Reshaping a minibinder for a VOC domain protein

The target is a VOC domain-containing protein from the Nitrospinae/Tectomicrobia group.

Target sequence: MQLDGIHHLALAQGDIRRAEDFYTRILGGEVVRRIGAEESDRALKRMPQVWVRLGGVTFALNGAAPEPPQGHFVHTALKGRFEDLDAWLAAFRREGVRHFGPYGHGGTNSLSLYFHDPAGYLFEIGMDAGSWERAKAEVRKRGGLFGNPEDTYDIDAWERANRR

Starting binder sequence: KRRYQRRLKRRARRLLREVREMARSPLYEEFKRESLTQPYGAADIAASFQRFIDDPDPNPSEEKLEDMEDYLNSVEKVLRWFRKYRRRR

Predicted complex (target, then binder):
Amino acid sequence: MQLDGIHHLALAQGDIRRAEDFYTRILGGEVVRRIGAEESDRALKRMPQVWVRLGGVTFALNGAAPEPPQGHFVHTALKGRFEDLDAWLAAFRREGVRHFGPYGHGGTNSLSLYFHDPAGYLFEIGMDAGSWERAKAEVRKRGGLFGNPEDTYDIDAWERANRR
Amino acid sequence: KRRYQRRLKRRARRLLREVREMARSPLYEEFKRESLTQPYGAADIAASFQRFIDDPDPNPSEEKLEDMEDYLNSVEKVLRWFRKYRRRR
């Protein structure tokens, strides 16, 4: 038996027009399906949705009330290109998208940007710098911050330090 | 080098206390969400700083110490942002 990847991620948006604008115009996605625009959809009283493809993953953005996780670091990390870092920063500034980064990941030779979609779901754009030296240089150049250099993803060590 | 390591450990102890004070504030969770500094969770900082403080290695590499200093500087910056956020409320 085999799974071949993520078929889709469903995110309740409330305002699907605002969600479509963000996921297509700002994030560069492509609409691949609409639900609620055809007669068969209306006859079946289906919840309105727009499906947007981003880099091989489809997001099913529906009209239910948003329920973004609270108090937890639960998010979706999108894979970005390292050479696009400044283009993302410029787009977020131009569009008034609040964001954090660049943030250097010591254990993975990468850097990240964090932001929320319009419904409040946390997203990351993760970019592989190819080396820690390059990641550090690019983070410093832009006044960014650094994460834990010693303890990335050693779950046993983390549990020992925080067991309750 | 041993002097540098000891200075960083003292700094880590001080910052850890400040992180814990921030974490007890009723504004902390809202601050993390609004500032998008969620990678700087108090539990993760506590685990990292405590392990560094308790590390018996008398001669860590210069790069290891410099990377830890970058992390301490970053945590201190987040703490300054939190204090400013709190004052605006």

All structures and outcomes here are computed, not measured, with each effect judged by comparing how a structure prediction model scores the interfaces.

What does D44->I/D67->W do to the starting binder? D44, in its third helix, has no lasting contact, while D67, in its fourth, hydrogen-bonds to the target's W132, forms a salt bridge with K136 and rests against P149. Predicted binding is reduced, so the start remains the working design. W67 reaches the target's G106, G107 and G147, but the bonds to W132 and K136 vanish, along with two polar links elsewhere. Added bulk probably cannot make up for a well-placed charge.

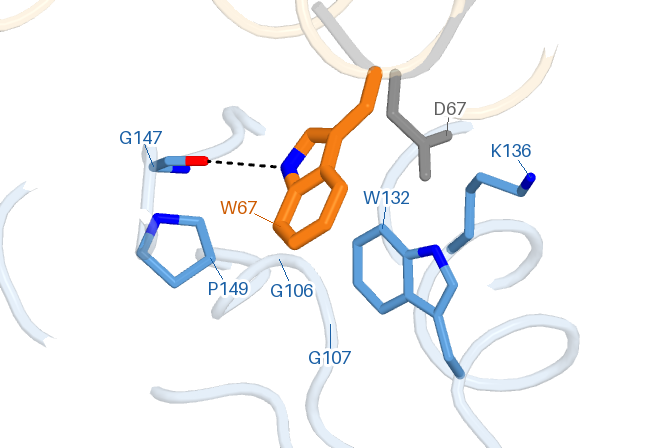
D67->W beside target W132, K136 and P149, with the old side chain gray, the new one orange and target residues blue. In every panel, a dashed line is a polar contact in that particular model; the description keeps to bonds found in a majority of the models.

How does L36->A/A43->D fare? L36, in the loop after the second helix, nestles against the target's R98, H99, F100, F115 and H116; A43, in the third helix, has no regular partner. The variant is far less likely to bind, by the model, which finds no reliable placement for it. Shortening the leucine may leave a cavity, though the new charge could also matter.

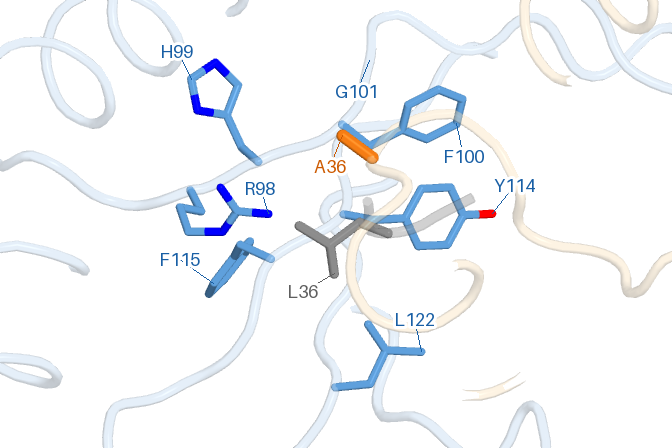
L36->A, overlaid on the earlier pose, with target H99, F100 and F115.

What about A43->Q/D70->F/Y71->S/W81->S? A43 is free, but along the fourth helix D70 meets the target's R140 and F146, Y71 covers G147 to P149, and W81 touches F100 and L145. Predicted binding is much weaker, and the complex is uncertain. Giving up a salt bridge and two aromatic side chains together is a plausible cause.

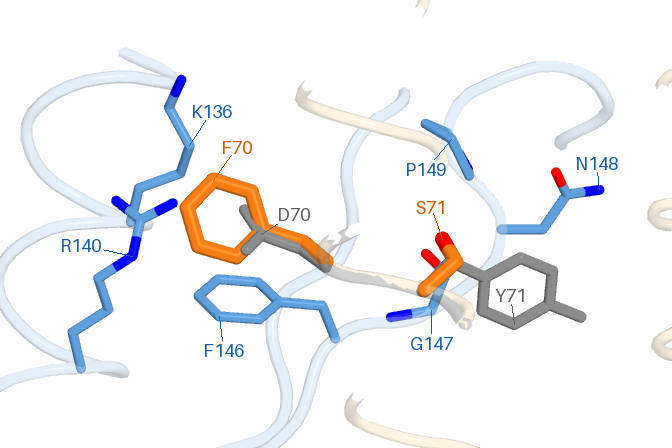
D70->F/Y71->S, overlaid on the earlier pose, with target R140 and F146 to P149.

Does A46->R/A47->V change anything, when neither third-helix alanine keeps hold of the target? Predicted binding is improved, and this becomes the working design. R46 hydrogen-bonds to the target's N162 and V47 meets W158, although binder S48 loses its bond to N148. The larger side chains seem to span a gap to a target helix.

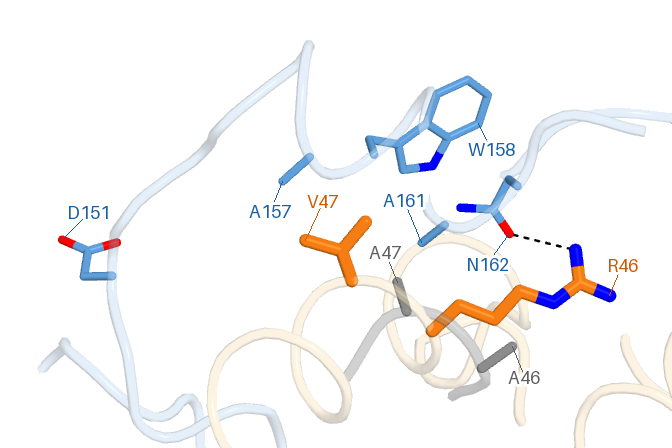
A46->R/A47->V with target W158 and N162.

What follows from K32->L/E34->K/A43->P/D44->T? In the second helix, K32 has no partner and E34 makes a backbone hydrogen bond with the target's R98; in the third, A43 now touches W158 and D44 grazes it. The variant is superior by the score and takes over as the working design. P43 stays against W158 and adds a backbone bond to N162, K34 keeps the R98 bond, and L32 and T44 make no lasting contact. Proline may steady the start of its helix, but no single replacement can be credited.

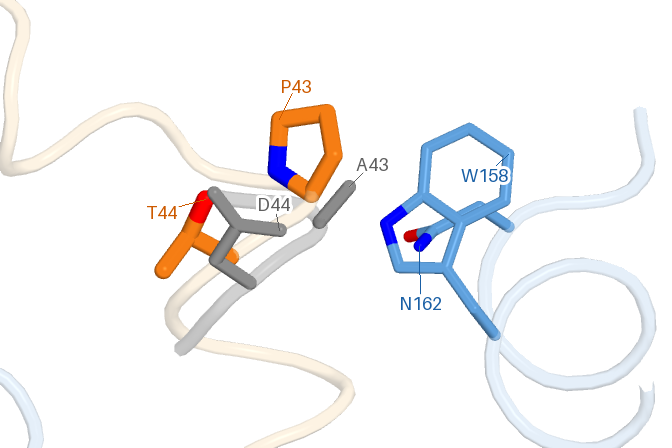
A43->P/D44->T with target W158 and N162.

How does the binder take R33->L/L36->I/S48->G/E63->R? R33, in the second helix, bonds to the target's Q70, and loop residue L36 lies against H99 and Y114 to H116. S48, in the third helix, touches N148, and E63, in the fourth, pairs with K136. Predicted binding falls sharply, with no dependable arrangement of the chains. An arginine facing K136 could be repelled, and isoleucine may fit the leucine's site poorly.

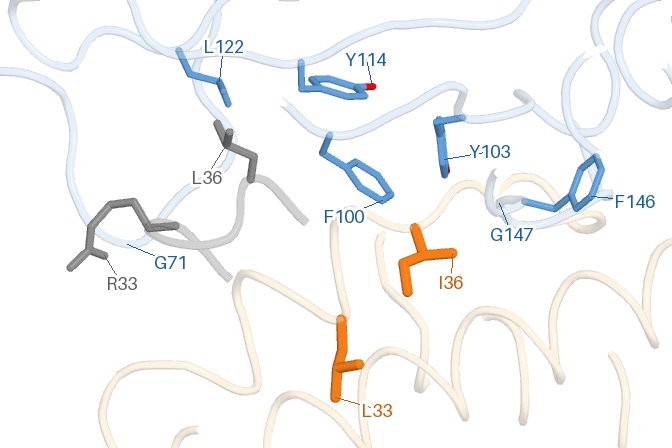
R33->L/L36->I, overlaid on the earlier pose, with target G71, F100 and Y114.

And E29->D/V47->K/S48->G/S74->Y? E29, in the second helix, is unengaged, V47 and S48 touch the target's W158 and N148, and fourth-helix S74 sits against L145 and F146, bonding to the latter's backbone. This variant is far inferior by the score and cannot be placed with confidence. Tyrosine may be too large for the serine's spot, and lysine may suit the tryptophan less than valine does.

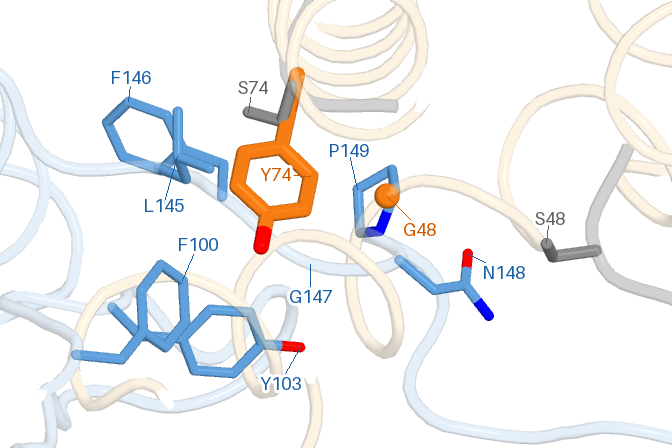
S48->G/S74->Y, overlaid on the earlier pose, with target L145, F146 and N148.

What comes of E29->Q/Y40->M? E29 has no partner, whereas Y40, in the loop, contacts the target's F100, Y103, L145 and F146 and bonds to the F146 backbone. Predicted binding is essentially unchanged, and the working design stands. Q29 brushes G71, and M40 retains only Y103 and L145. Binder P39 and W81 pick up F100, which may compensate.

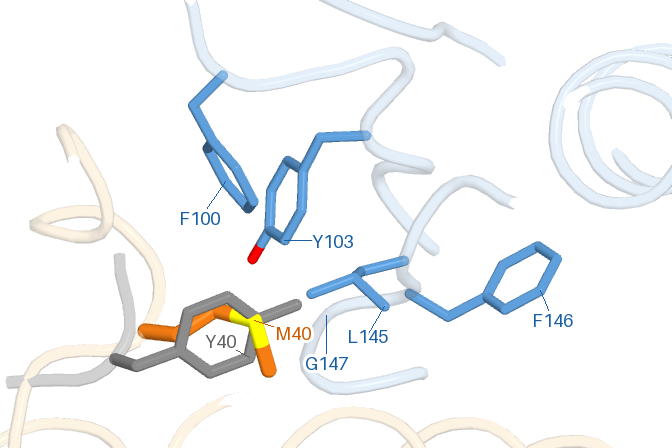
Y40->M with target F100, Y103, L145 and F146.

Where does D70->Y/S74->I lead? Both fourth-helix residues touch the target's F146, with D70 also bridging to R140 and S74 bonding to the F146 backbone. The model rates binding as much less likely and settles on no trustworthy complex. Bulkier side chains probably crowd this target loop while sacrificing the polar links.

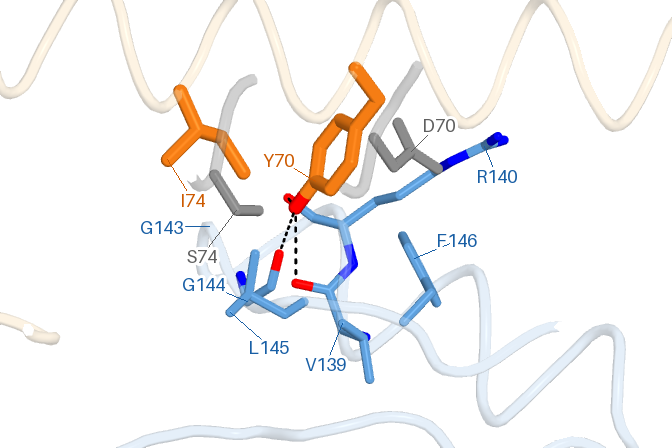
D70->Y/S74->I with target R140, L145 and F146.

What is the effect of T37->S/Y40->W in the loop? T37 leans on the target's F100, and Y40 on F100, Y103, L145 and F146. Predicted binding is greatly reduced. S37 only skims F100, yet W40 keeps all the tyrosine's partners and its backbone bond. The contacts do not explain so large a drop, though the lost methyl group or the wider ring may contribute.

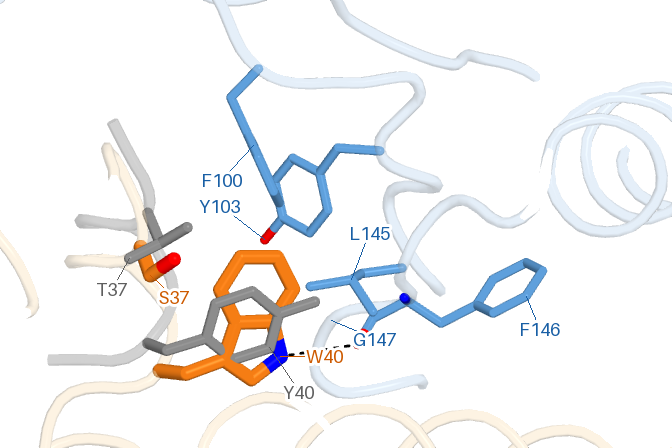
T37->S/Y40->W with target F100, Y103 and F146.

Does Q38->N/R51->L matter? Loop residue Q38 touches the target's F73, and third-helix R51 forms a salt bridge with E150. The score is about level, so the variant is not kept. N38 adds L122, and L51 trades the bridge for contact with A157. Either that bridge contributes little or the new contacts offset it.

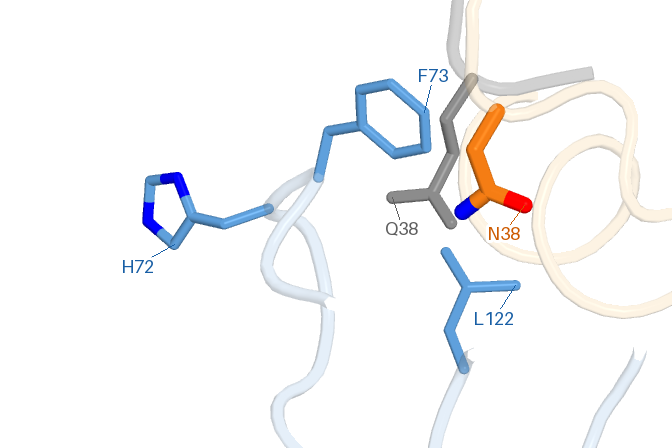
Q38->N with target H72, F73 and L122.

How about E63->A/D67->I? Both fourth-helix acids pair with the target's K136, and D67 also holds W132 and touches P149. Predicted binding is far weaker. A63 loses touch with the target, while I67 meets G106, W132 and P149 without any polar bond. As with tryptophan at 67, nonpolar contact seems a poor substitute for the acid.

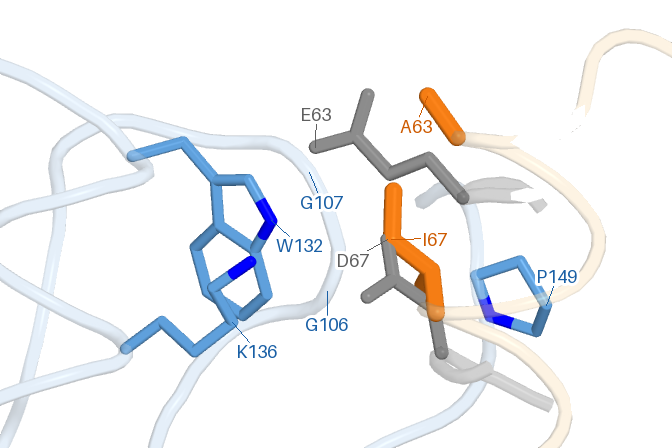
E63->A/D67->I with target W132, K136 and P149.

What happens with P39->W/D70->Y? P39, in the loop, sits among the target's F73, Y103 and Y114, and D70 contacts R140 and F146. The variant scores far lower, and its position on the target is unresolved. Tryptophan may overfill the proline's niche. Every aromatic replacement of D70 has also accompanied a large drop, though never as the sole change.

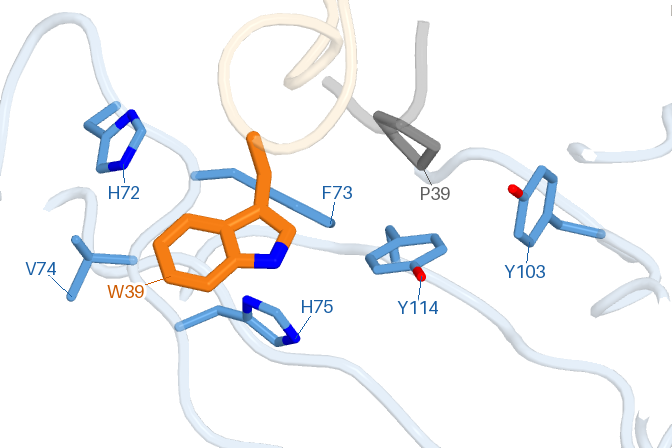
P39->W, overlaid on the earlier pose, with target F73, Y103 and Y114.

What does S35->L/L36->E bring? S35, ending the second helix, lightly contacts the target's R98 and F100, and L36 lies against H99 and Y114 to H116. Binding becomes far less likely, by the model, and no convincing complex emerges. Burying a charge among these rings is probably costly. Together with the alanine and isoleucine variants, this suggests that the site favors leucine's shape, although each carried other replacements.

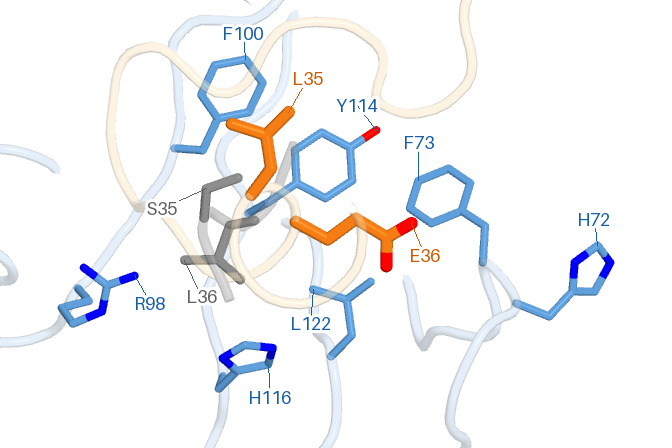
S35->L/L36->E, overlaid on the earlier pose, with target R98, F100 and Y114.

Is the binder sensitive to K34->Q/R46->K? K34 has its backbone bond with the target's R98, and R46 bonds to N162. Predicted binding holds about steady, leaving the working design in place. Q34 preserves the bond, as expected of a backbone interaction, and K46 touches A161 instead of N162. The arginine's hydrogen bond appears dispensable.

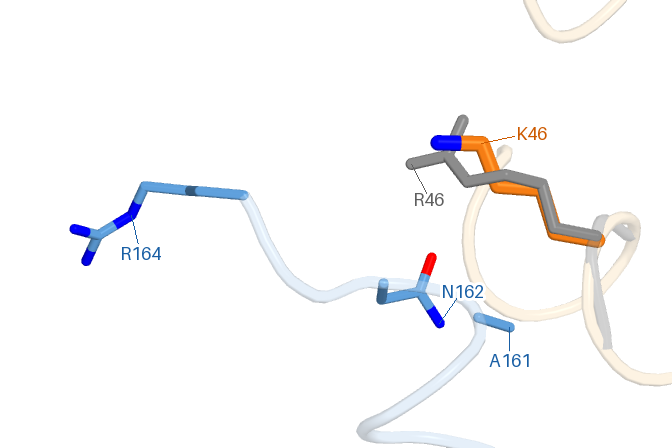
R46->K with target A161 and N162.

What about Q38->V/T44->F, where Q38 touches the target's F73 and third-helix T44 has no partner? Predicted binding is stronger, and the variant becomes the working design. V38 contacts F73, Y114 and L122, while F44 reaches both F73 and W158. Binder E29 and L32 also engage H72, though P39 leaves F73. The two replacements probably fill out a shared hydrophobic patch.

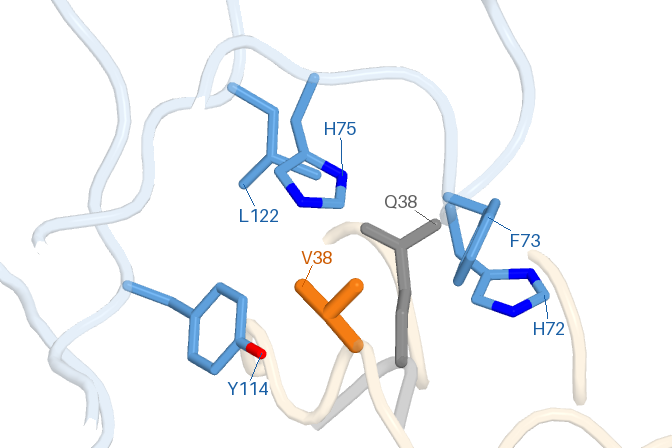
Q38->V with target F73, Y114 and L122.

How does V47->P/K64->L turn out? V47 now rests against the target's A157, W158 and A161, and fourth-helix K64 pairs with E150. The variant is markedly inferior by the score. Neither new residue holds the target, the binder shifts, and its bonds to H72 and Q70 are lost. Proline within the helix may distort it, compounding the missing salt bridge.

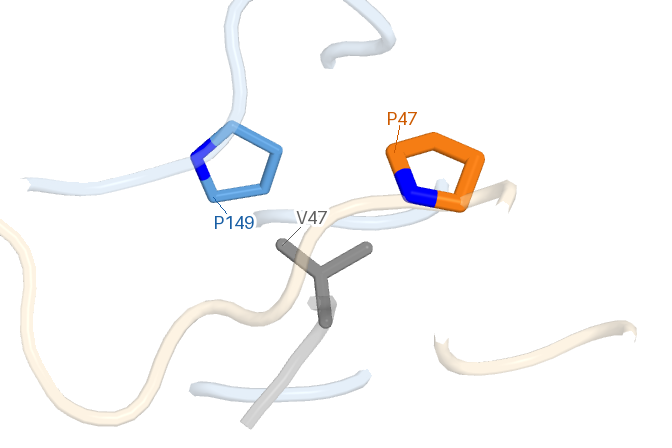
V47->P, with the old binder overlaid on the new pose, near target P149.

What results from V47->I/Y71->G? V47 has the same partners, and Y71 covers the target's G147 to P149. Predicted binding is much reduced. I47 meets D151 and D154 instead, G71 merely grazes F146, and binder F44 parts from W158. Removing the ring likely costs packing and helix stability, though the larger isoleucine may also contribute.

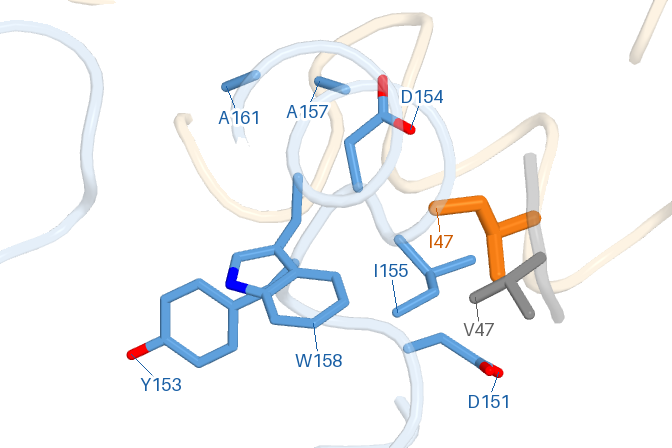
V47->I with target D151, D154 and W158.

The best design is therefore the one that gained Q38->V/T44->F. Relative to the start it carries K32->L/E34->K/Q38->V/A43->P/D44->F/A46->R/A47->V, scores far better and has a confidently predicted interface.

Final binder sequence: KRRYQRRLKRRARRLLREVREMARSPLYEEFLRKSLTVPYGAPFIRVSFQRFIDDPDPNPSEEKLEDMEDYLNSVEKVLRWFRKYRRRR

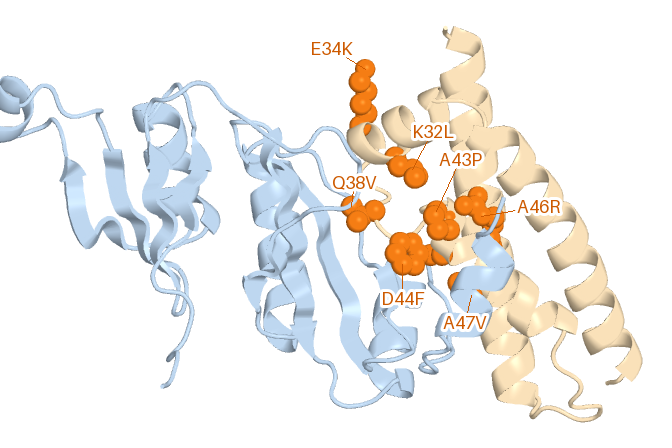
The final complex, with the target pale blue, the binder pale orange and side chains that differ from the start as orange spheres.

The predictions favor a binder loop that fits the target's aromatic surface closely: leucine at 36 against H99 and Y114 to H116, threonine at 37 by F100, valine at 38, proline at 39, and tyrosine or methionine at 40. In the third helix they favor P43, F44 and V47 around the target's W158, with F44 also reaching F73. In the fourth they favor acids at 63 and 67 facing K136 and at 70 facing R140, tyrosine at 71 over G147 to P149, and a small polar residue at 74 beside F146.

Binder positions 34, 46 and 51 appear more tolerant. The models argue against replacing those fourth-helix acids, adding bulk at 39 or 74, putting tryptophan at 40, and giving up L36, V47 or Y71. Because every variant combined replacements, these preferences remain inferences.